Client: The target is a bacterial YtkA-like domain-containing protein, and the binder is an antibody Fv.

Target: MQVSKHISIIWTFLFLISCNENNTLSPQFEPEITNNTDSFEFQATGVNNVTQTLTYTWENTGTQANINQASIITSGSATLKIEDTNGEVVYQKDLKENGNFSSVFGFSGDWKITVTLSKMSGDINFRVEKSTP

Starting design: VH: QVQLVQSGSELKKPGASVRISCKASGYTFKYSPMNWVRQAPGQGLEWMGWIRIATGKPTYAQAFTGRFVFSLDTSVNTAYLQINSLEAGDTAVYYCARIDIDTGDGLLYWGQGTLVTVSS VL: QSALTQPPSASGSPGQSVTISCTGTSSDIIVNGYVSWYQQHPGSAPKLIIYEVSKRPSGVPDRFSGSKSGNTASLTVSGLQAEDEADYYCSSVDKKKGLVFGGGTKLTVL

The two are predicted to dock like this:
Amino acid sequence: MQVSKHISIIWTFLFLISCNENNTLSPQFEPEITNNTDSFEFQATGVNNVTQTLTYTWENTGTQANINQASIITSGSATLKIEDTNGEVVYQKDLKENGNFSSVFGFSGDWKITVTLSKMSGDINFRVEKSTP
Amino acid sequence: QVQLVQSGSELKKPGASVRISCKASGYTFKYSPMNWVRQAPGQGLEWMGWIRIATGKPTYAQAFTGRFVFSLDTSVNTAYLQINSLEAGDTAVYYCARIDIDTGDGLLYWGQGTLVTVSS
Amino acid sequence: QSALTQPPSASGSPGQSVTISCTGTSSDIIVNGYVSWYQQHPGSAPKLIIYEVSKRPSGVPDRFSGSKSGNTASLTVSGLQAEDEADYYCSSVDKKKGLVFGGGTKLTVL
Repeated sequence: MQVSKHISIIWTFLFLISCNENNTLSPQFEPEITNNTDSFEFQATGVNNVTQTLTYTWENTGTQANINQASIITSGSATLKIEDTNGEVVYQKDLKENGNFSSVFGFSGDWKITVTLSKMSGDINFRVEKSTP
Repeated sequence: QVQLVQSGSELKKPGASVRISCKASGYTFKYSPMNWVRQAPGQGLEWMGWIRIATGKPTYAQAFTGRFVFSLDTSVNTAYLQINSLEAGDTAVYYCARIDIDTGDGLLYWGQGTLVTVSS
Repeated sequence: QSALTQPPSASGSPGQSVTISCTGTSSDIIVNGYVSWYQQHPGSAPKLIIYEVSKRPSGVPDRFSGSKSGNTASLTVSGLQAEDEADYYCSSVDKKKGLVFGGGTKLTVL
């Protein structure tokens, strides 16, 4: 099964490198993404002091999602936010909280998955799936 | 079997308030959100918003973000729509309705409707 | 103005088929979304007859069918019967407005 087929690295790497700066660029990480209708997977290992926001469009044919989180955050923070087709937040949780969770109900269609890292080091793993009866 | 039973019709003057109830039975109150839908006389259906039963959090359609208030009393499996500062244009039938996880965004369960008439 | 446009009326004789259209006013509502259809008889609440474009809830006869092509969804009522005389509404989700309904189509059985 090939992850590359569905990986969309939305990072502009742009590391606005520019900046500027003085900036030492953070090591770039390359998350492994599987993005299928009704099933989304995100995995990143060896993340080292990264500050970045990643956004994905995920098609959910249902009105609720089940989320499994299994991450190891050694420093910094990482959050997962999911918004339904209408832009309403249906799930938001710190990725260090491992376990199985359910979103609240939302409208079917294109859901937005946002992963926000702030000076984060560790490993990130989560899966988002359409809820079924 | 899920049933949604609404309170009876109301006749009100402009400036008054009204509260419509929608009691759920035959199924647990905690699953899908309660939607509210308006239908003015001779007109079509208009989604007003919903309230999530599990959290009590309302979401209002933009046209309904002022005088309209959704609330719950989970101890009696009842949702409420309150309309404040009634205007003549609020005359309509108001429905409560719910989706089912099996029917996507489709509103499977409907109350019988509550007619609110606002006249001077 | 509704984000979903339906003809205001449709008609057919018993036994015929009638198709009611529902067109999104922007490409984001029908092309990328799911459509539901409701039947409403006078004095009654709406009844869900089609969801997810083409699926029927339990108890809805298979002479009701739904489809979509491009930015237009269609409800077809085949084998038309007198009891099918009603108002029909499409609905879908608009990314900004939430759930929206079409203006409705009055179906008359001649």

How does it sit?

Consultant: Nothing here is measured in a lab: structures are predicted, and each effect is judged from the modelled interface. H: and L: mark the heavy and light chains, numbered sequentially, and target residues have no prefix.

The Fv covers a loop bearing F105 and F107. H:S32, H:P33 and H:I99 lie against F105, while H:W47, L:V93 and L:L99 meet F107, and H:W50 spans both. Around this hydrophobic core, H:R52 forms a salt bridge with E88, L:K95 forms another with D110, and H:D105 hydrogen-bonds to S108.

Client: What does the first trial, H:Y31W/H:I101M/H:D105Q, do?

Consultant: Predicted binding is greatly reduced. Beforehand, H:Y31 in CDR-H1 grazes F105. In CDR-H3, H:I101 rests on S131 and P133, and H:D105 bonds to S108. The variant has no reliable pose. Glutamine may be too long to keep the S108 bonds, but any of the three substitutions could be responsible.

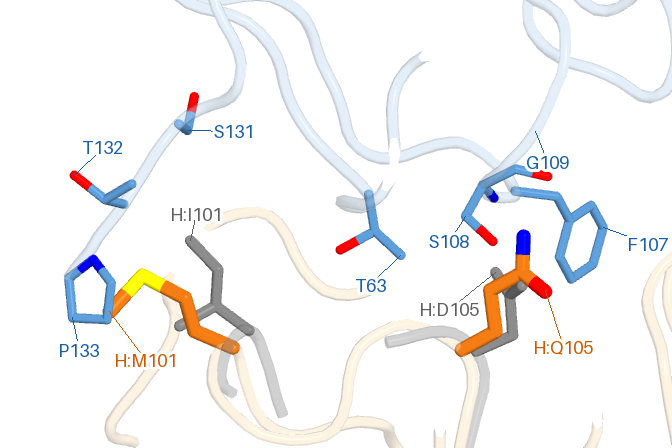
H:D105Q and H:I101M are overlaid on the earlier pose near F107, S108 and P133, with old side chains gray, new ones orange and target residues blue. In every panel, a dashed line is a polar contact in that particular model; the text counts only contacts that most of the models share.

Client: And H:Y31N/H:D105N/L:N32R?

Consultant: That is a predicted gain. H:N31 trades tyrosine's glancing contact for packing and a hydrogen bond with Q64. H:N105 keeps aspartate's shape, its contact with F107 and its bonds to the side chain and backbone of S108. In CDR-L1, L:N32 has no steady partner, whereas L:R32 forms a salt bridge with D110.

Removing a negative charge and adding a positive one plausibly suits this acidic surface, though the credit cannot be divided. All three substitutions enter the baseline, the best design so far.

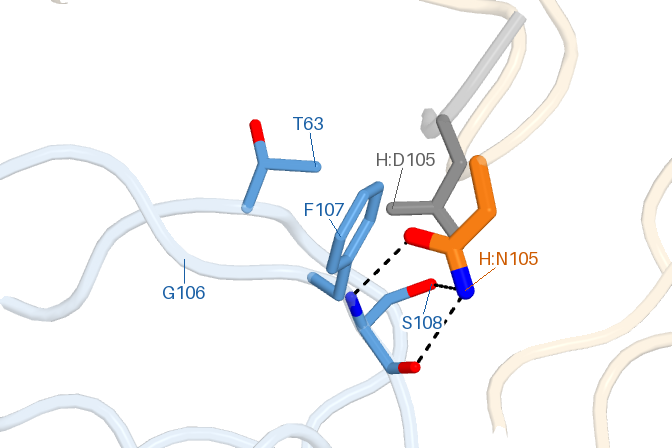
H:D105N is shown with T63, G106, F107 and S108.

Client: What about L:I29S, in CDR-L1?

Consultant: It is predicted to destabilize the complex severely. Neither residue has a steady target contact, yet H:N31 loses Q64 and H:I99 loses F107. The isoleucine may anchor its loop from within, which a small polar serine could not do, but the contacts don't establish that. L:I29 stays.

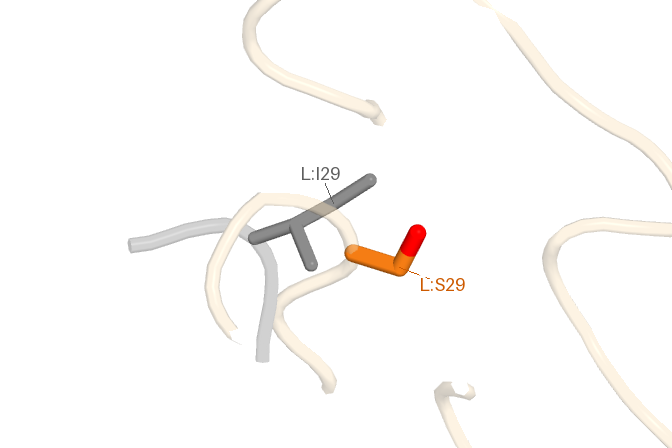
L:I29S is shown, with no target residue close enough to draw.

Client: How does H:W50R fare, in CDR-H2?

Consultant: It is expected to reduce affinity sharply. Tryptophan lies against both F105 and F107, and with arginine the complex has no dependable pose. A flexible, charged side chain is probably a poor replacement for a broad ring in this hydrophobic core. The baseline keeps tryptophan.

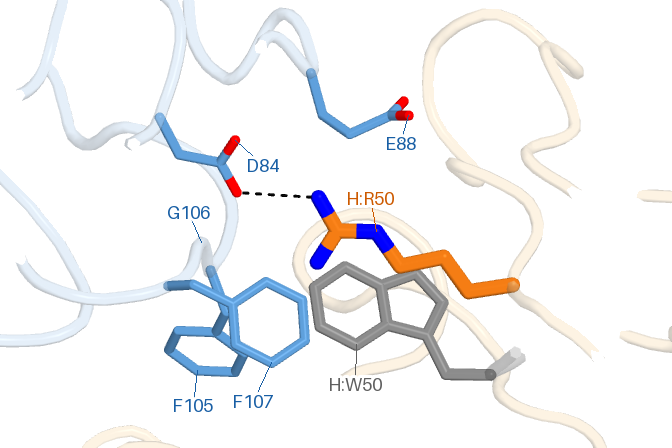
H:W50R is shown with D84, E88, F105 and F107.

Client: And H:N105G?

Consultant: The result is a large predicted loss, with no trustworthy pose. Glycine removes the side chain that meets F107 and bonds to S108, and it may also loosen CDR-H3. Aspartate and asparagine both make those contacts, which suggests a need for a short polar group. H:N105 remains.

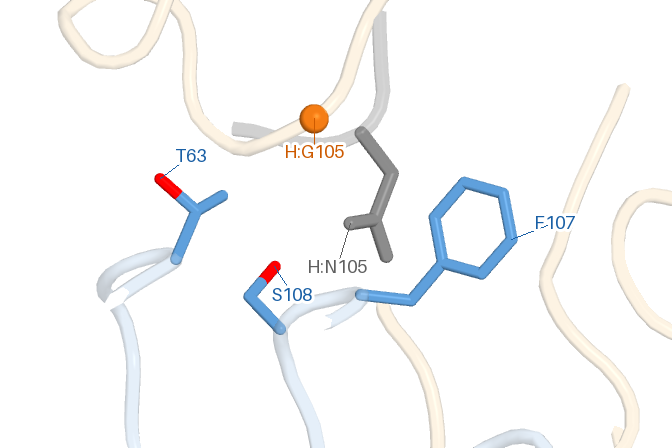
H:N105G is overlaid on the earlier pose beside T63, F107 and S108.

Client: What happens with H:I99Y, in CDR-H3?

Consultant: Predicted binding is reduced. Isoleucine touches F105 and F107. Tyrosine keeps F105, reaches T63 and hydrogen-bonds to the G106 backbone, but gives up F107. Meanwhile, H:W50 loses F105 and H:N31 loses Q64. The long ring seems to displace its neighbors, and it is not kept.

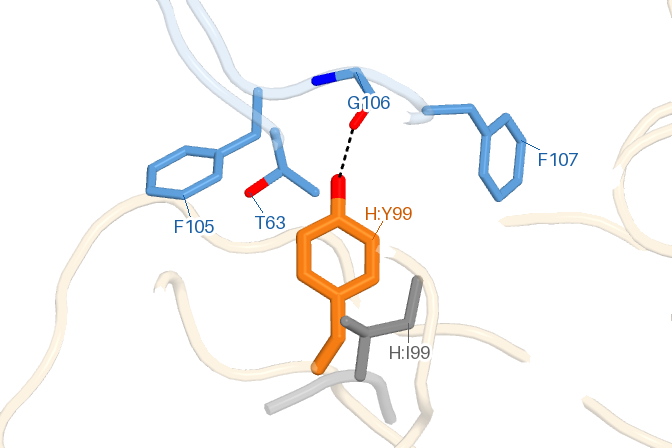
H:I99Y is shown with T63, F105, G106 and F107.

Client: How about H:S32Q/H:N35T/L:Y34I?

Consultant: Together they are predicted to destabilize the complex. In CDR-H1, H:Q32 presses on F105, which the baseline's serine only brushes, and H:35 has no steady target contact either way. In CDR-L1, L:Y34 hydrogen-bonds to E59 and lies across E59, T61, S108 and G109. Isoleucine, shorter and without a hydroxyl, keeps only S108 and G109.

H:N31 also loses Q64, and H:W50 loses F105. The tyrosine's removal is a plausible cause, though it is not isolated here. The baseline stands.

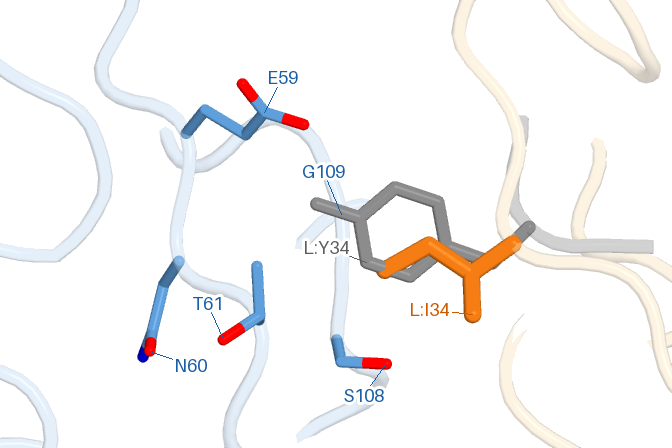
L:Y34I is shown with E59, T61, S108 and G109.

Client: And L:Y34E on its own?

Consultant: This is expected to reduce affinity. Glutamate hydrogen-bonds to S108 but loses the ring's packing and the bond to E59, whose negative charge may repel it. The H:N31 bond to Q64 also goes. Both replacements suggest that this site favors a broad ring with a hydrogen-bond donor, and L:Y34 stays.

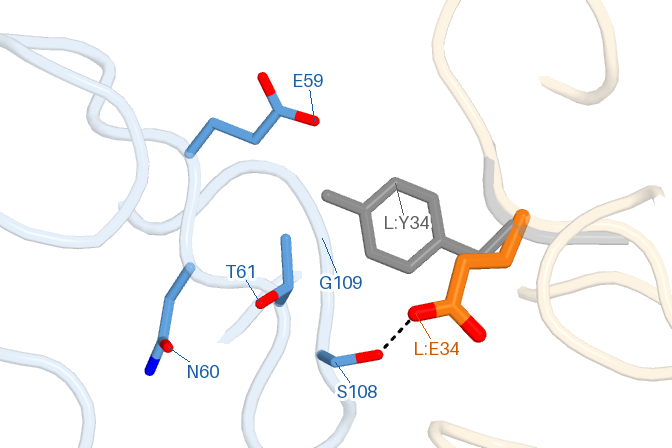
L:Y34E is shown with E59, T61, S108 and G109.

Client: What does H:I101Q do?

Consultant: Predicted binding is improved. Glutamine rests on P133 just as isoleucine does. Elsewhere, H:R52 adds packing against E88 and H:N31 loses its packing against Q64. These shifts don't clearly explain the gain, though a polar side chain may be more comfortable at the edge of the interface. H:Q101 joins the baseline.

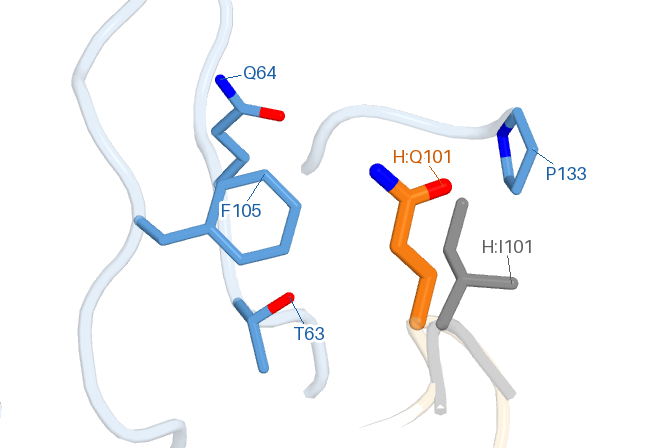
H:I101Q is shown with T63, Q64, F105 and P133.

Client: What about H:I99H?

Consultant: It is expected to enhance affinity. In this baseline isoleucine contacts F107, whereas histidine lies against F105. H:S32 loses its packing on F105 and H:R52 its packing on E88, so extra contacts are not the explanation. A compact ring may fit beside F105 where the longer tyrosine crowds the site. H:H99 is carried forward.

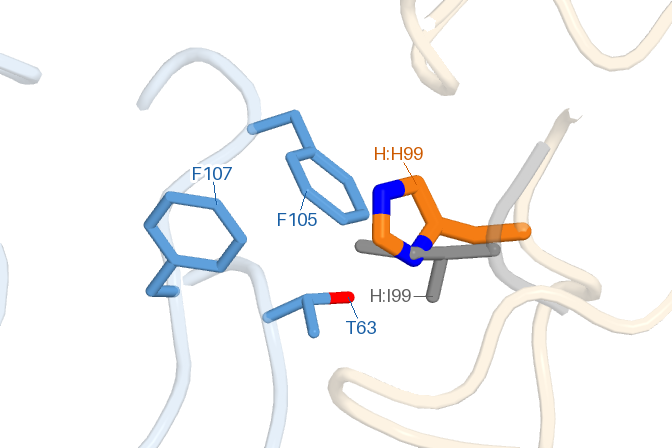
H:I99H is shown with T63, F105 and F107.

Client: And H:N31L/L:R32H/L:G98R?

Consultant: The combination is a predicted loss. H:L31 touches Q64 but cannot make asparagine's hydrogen bond. L:H32, shorter and mostly neutral, loses the salt bridge to D110. In CDR-L3, L:R98 replaces glycine's backbone bond to N86 with packing on N86 and F107 and a salt bridge to E88.

At the same time, H:T59 loses its bond to E88, H:W47 loses F107 and H:R52 loses V104. The new arginine may be competing for an occupied site, but no single substitution can be blamed, and none is kept.

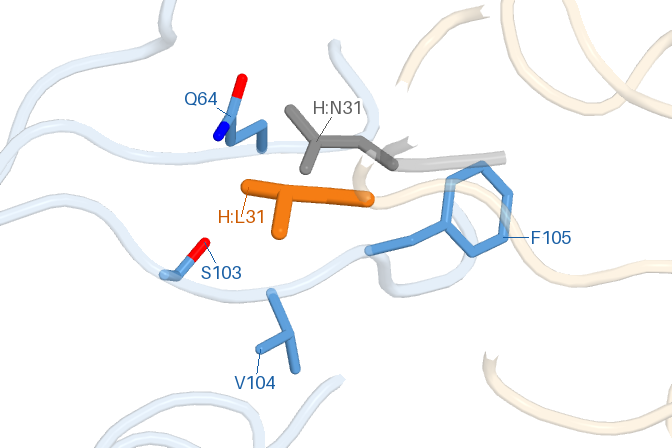
H:N31L is shown with Q64, V104 and F105.

Client: How does H:W50Y/H:D102Y/H:G104M come out?

Consultant: Predicted binding falls steeply, and no credible pose emerges. Tyrosine offers F105 and F107 a smaller ring than H:W50 does. In CDR-H3, H:D102 only skims P133, and H:G104 skims T63 and F105. Added bulk there could clash or reshape the loop, so the cause is unresolved. The baseline is retained.

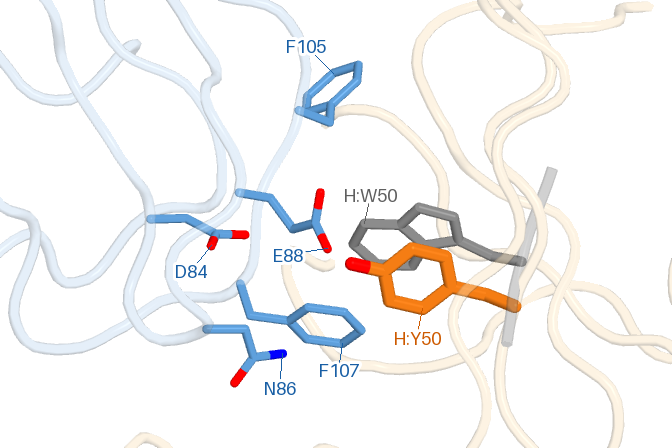
H:W50Y is shown with N86, E88, F105 and F107.

Client: What about H:F29Y, in CDR-H1?

Consultant: Predicted binding is essentially unchanged. Phenylalanine has no steady target contact, while tyrosine reaches F105. That ring already has several partners, so another may add little. H:F29 stays.

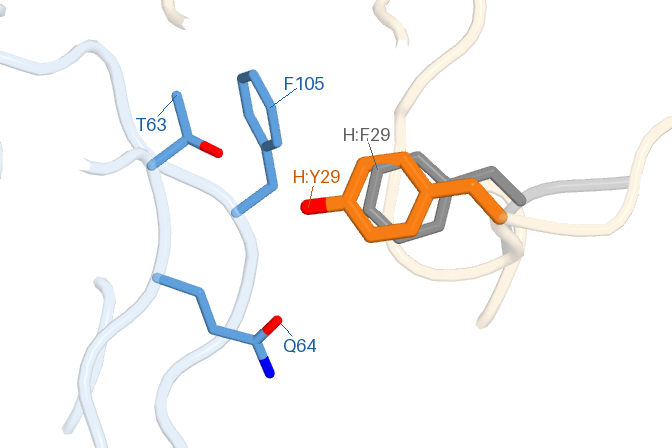
H:F29Y is shown with T63, Q64 and F105.

Client: And L:V31S, in CDR-L1?

Consultant: It is predicted to be about neutral and is not adopted. Neither residue steadily touches the target. Unlike nearby L:29, this position tolerates serine, perhaps because it does less to support the loop.

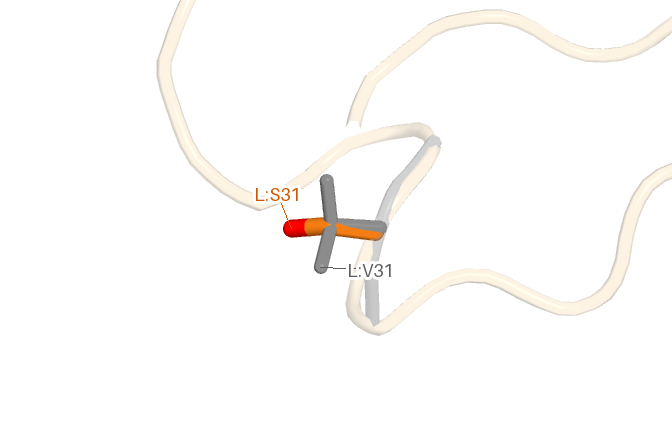
L:V31S is shown, with no target residue within drawing range.

Client: What does H:A54V/L:V31S/L:V53A do?

Consultant: Expected affinity stays about the same. In CDR-H2, H:V54 just reaches V104, which alanine does not. L:31 and L:53, the latter in CDR-L2, remain out of steady contact. Salt bridges appear from L:R32 to E59 and from L:K95 to D110, and H:F29 meets Q64, but H:N31 loses its bond there. These shifts may offset one another, and the baseline holds.

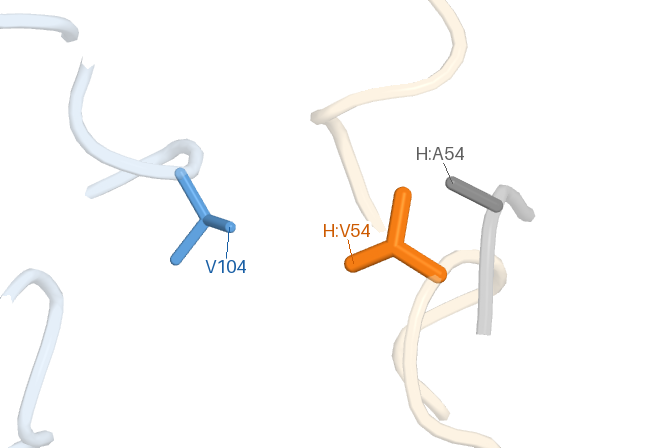
H:A54V is shown with V104.

Client: Which design is best overall?

Consultant: The one carrying H:Y31N/H:I99H/H:I101Q/H:D105N/L:N32R. Its predicted binding is greatly improved over the start, although the modelled interface is only moderately confident.

Final design: VH: QVQLVQSGSELKKPGASVRISCKASGYTFKNSPMNWVRQAPGQGLEWMGWIRIATGKPTYAQAFTGRFVFSLDTSVNTAYLQINSLEAGDTAVYYCARHDQDTGNGLLYWGQGTLVTVSS VL: QSALTQPPSASGSPGQSVTISCTGTSSDIIVRGYVSWYQQHPGSAPKLIIYEVSKRPSGVPDRFSGSKSGNTASLTVSGLQAEDEADYYCSSVDKKKGLVFGGGTKLTVL

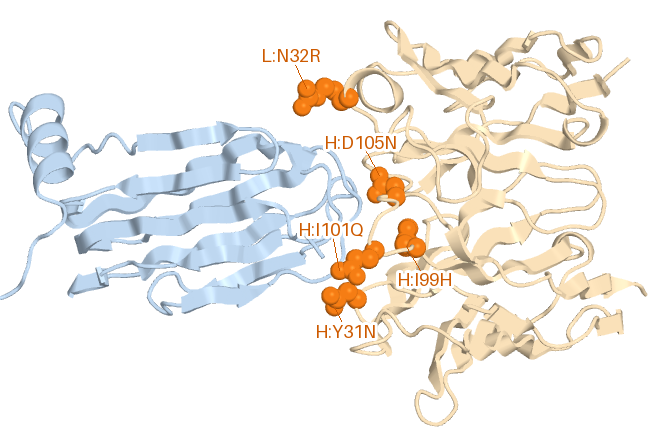
The whole final complex is shown with the target pale blue, the binder pale orange and side chains that differ from the start as orange spheres.

Client: So what does this target want from a binder?

Consultant: The predictions favor a close-fitting hydrophobic and aromatic surround for F105 and F107. Tryptophan at H:50 spans both and a compact histidine at H:99 meets F105, supported by H:P33, H:W47, L:V93 and L:L99. They also favor a short polar side chain at H:105 for S108, tyrosine at L:34 for E59 and its neighbors, and glutamine at H:101 beside P133.

Around the rim, H:R52 and H:T59 engage E88, L:R32 pairs with D110 and H:N31 bonds to Q64, though none of these is tested alone.

The predictions argue against arginine at H:50, glycine at H:105, tyrosine at H:99 and an acid at L:34. They also disfavor serine at L:29, even though that position makes no steady target contact. An added contact offers little when it comes at the expense of the existing fit around F105 and F107.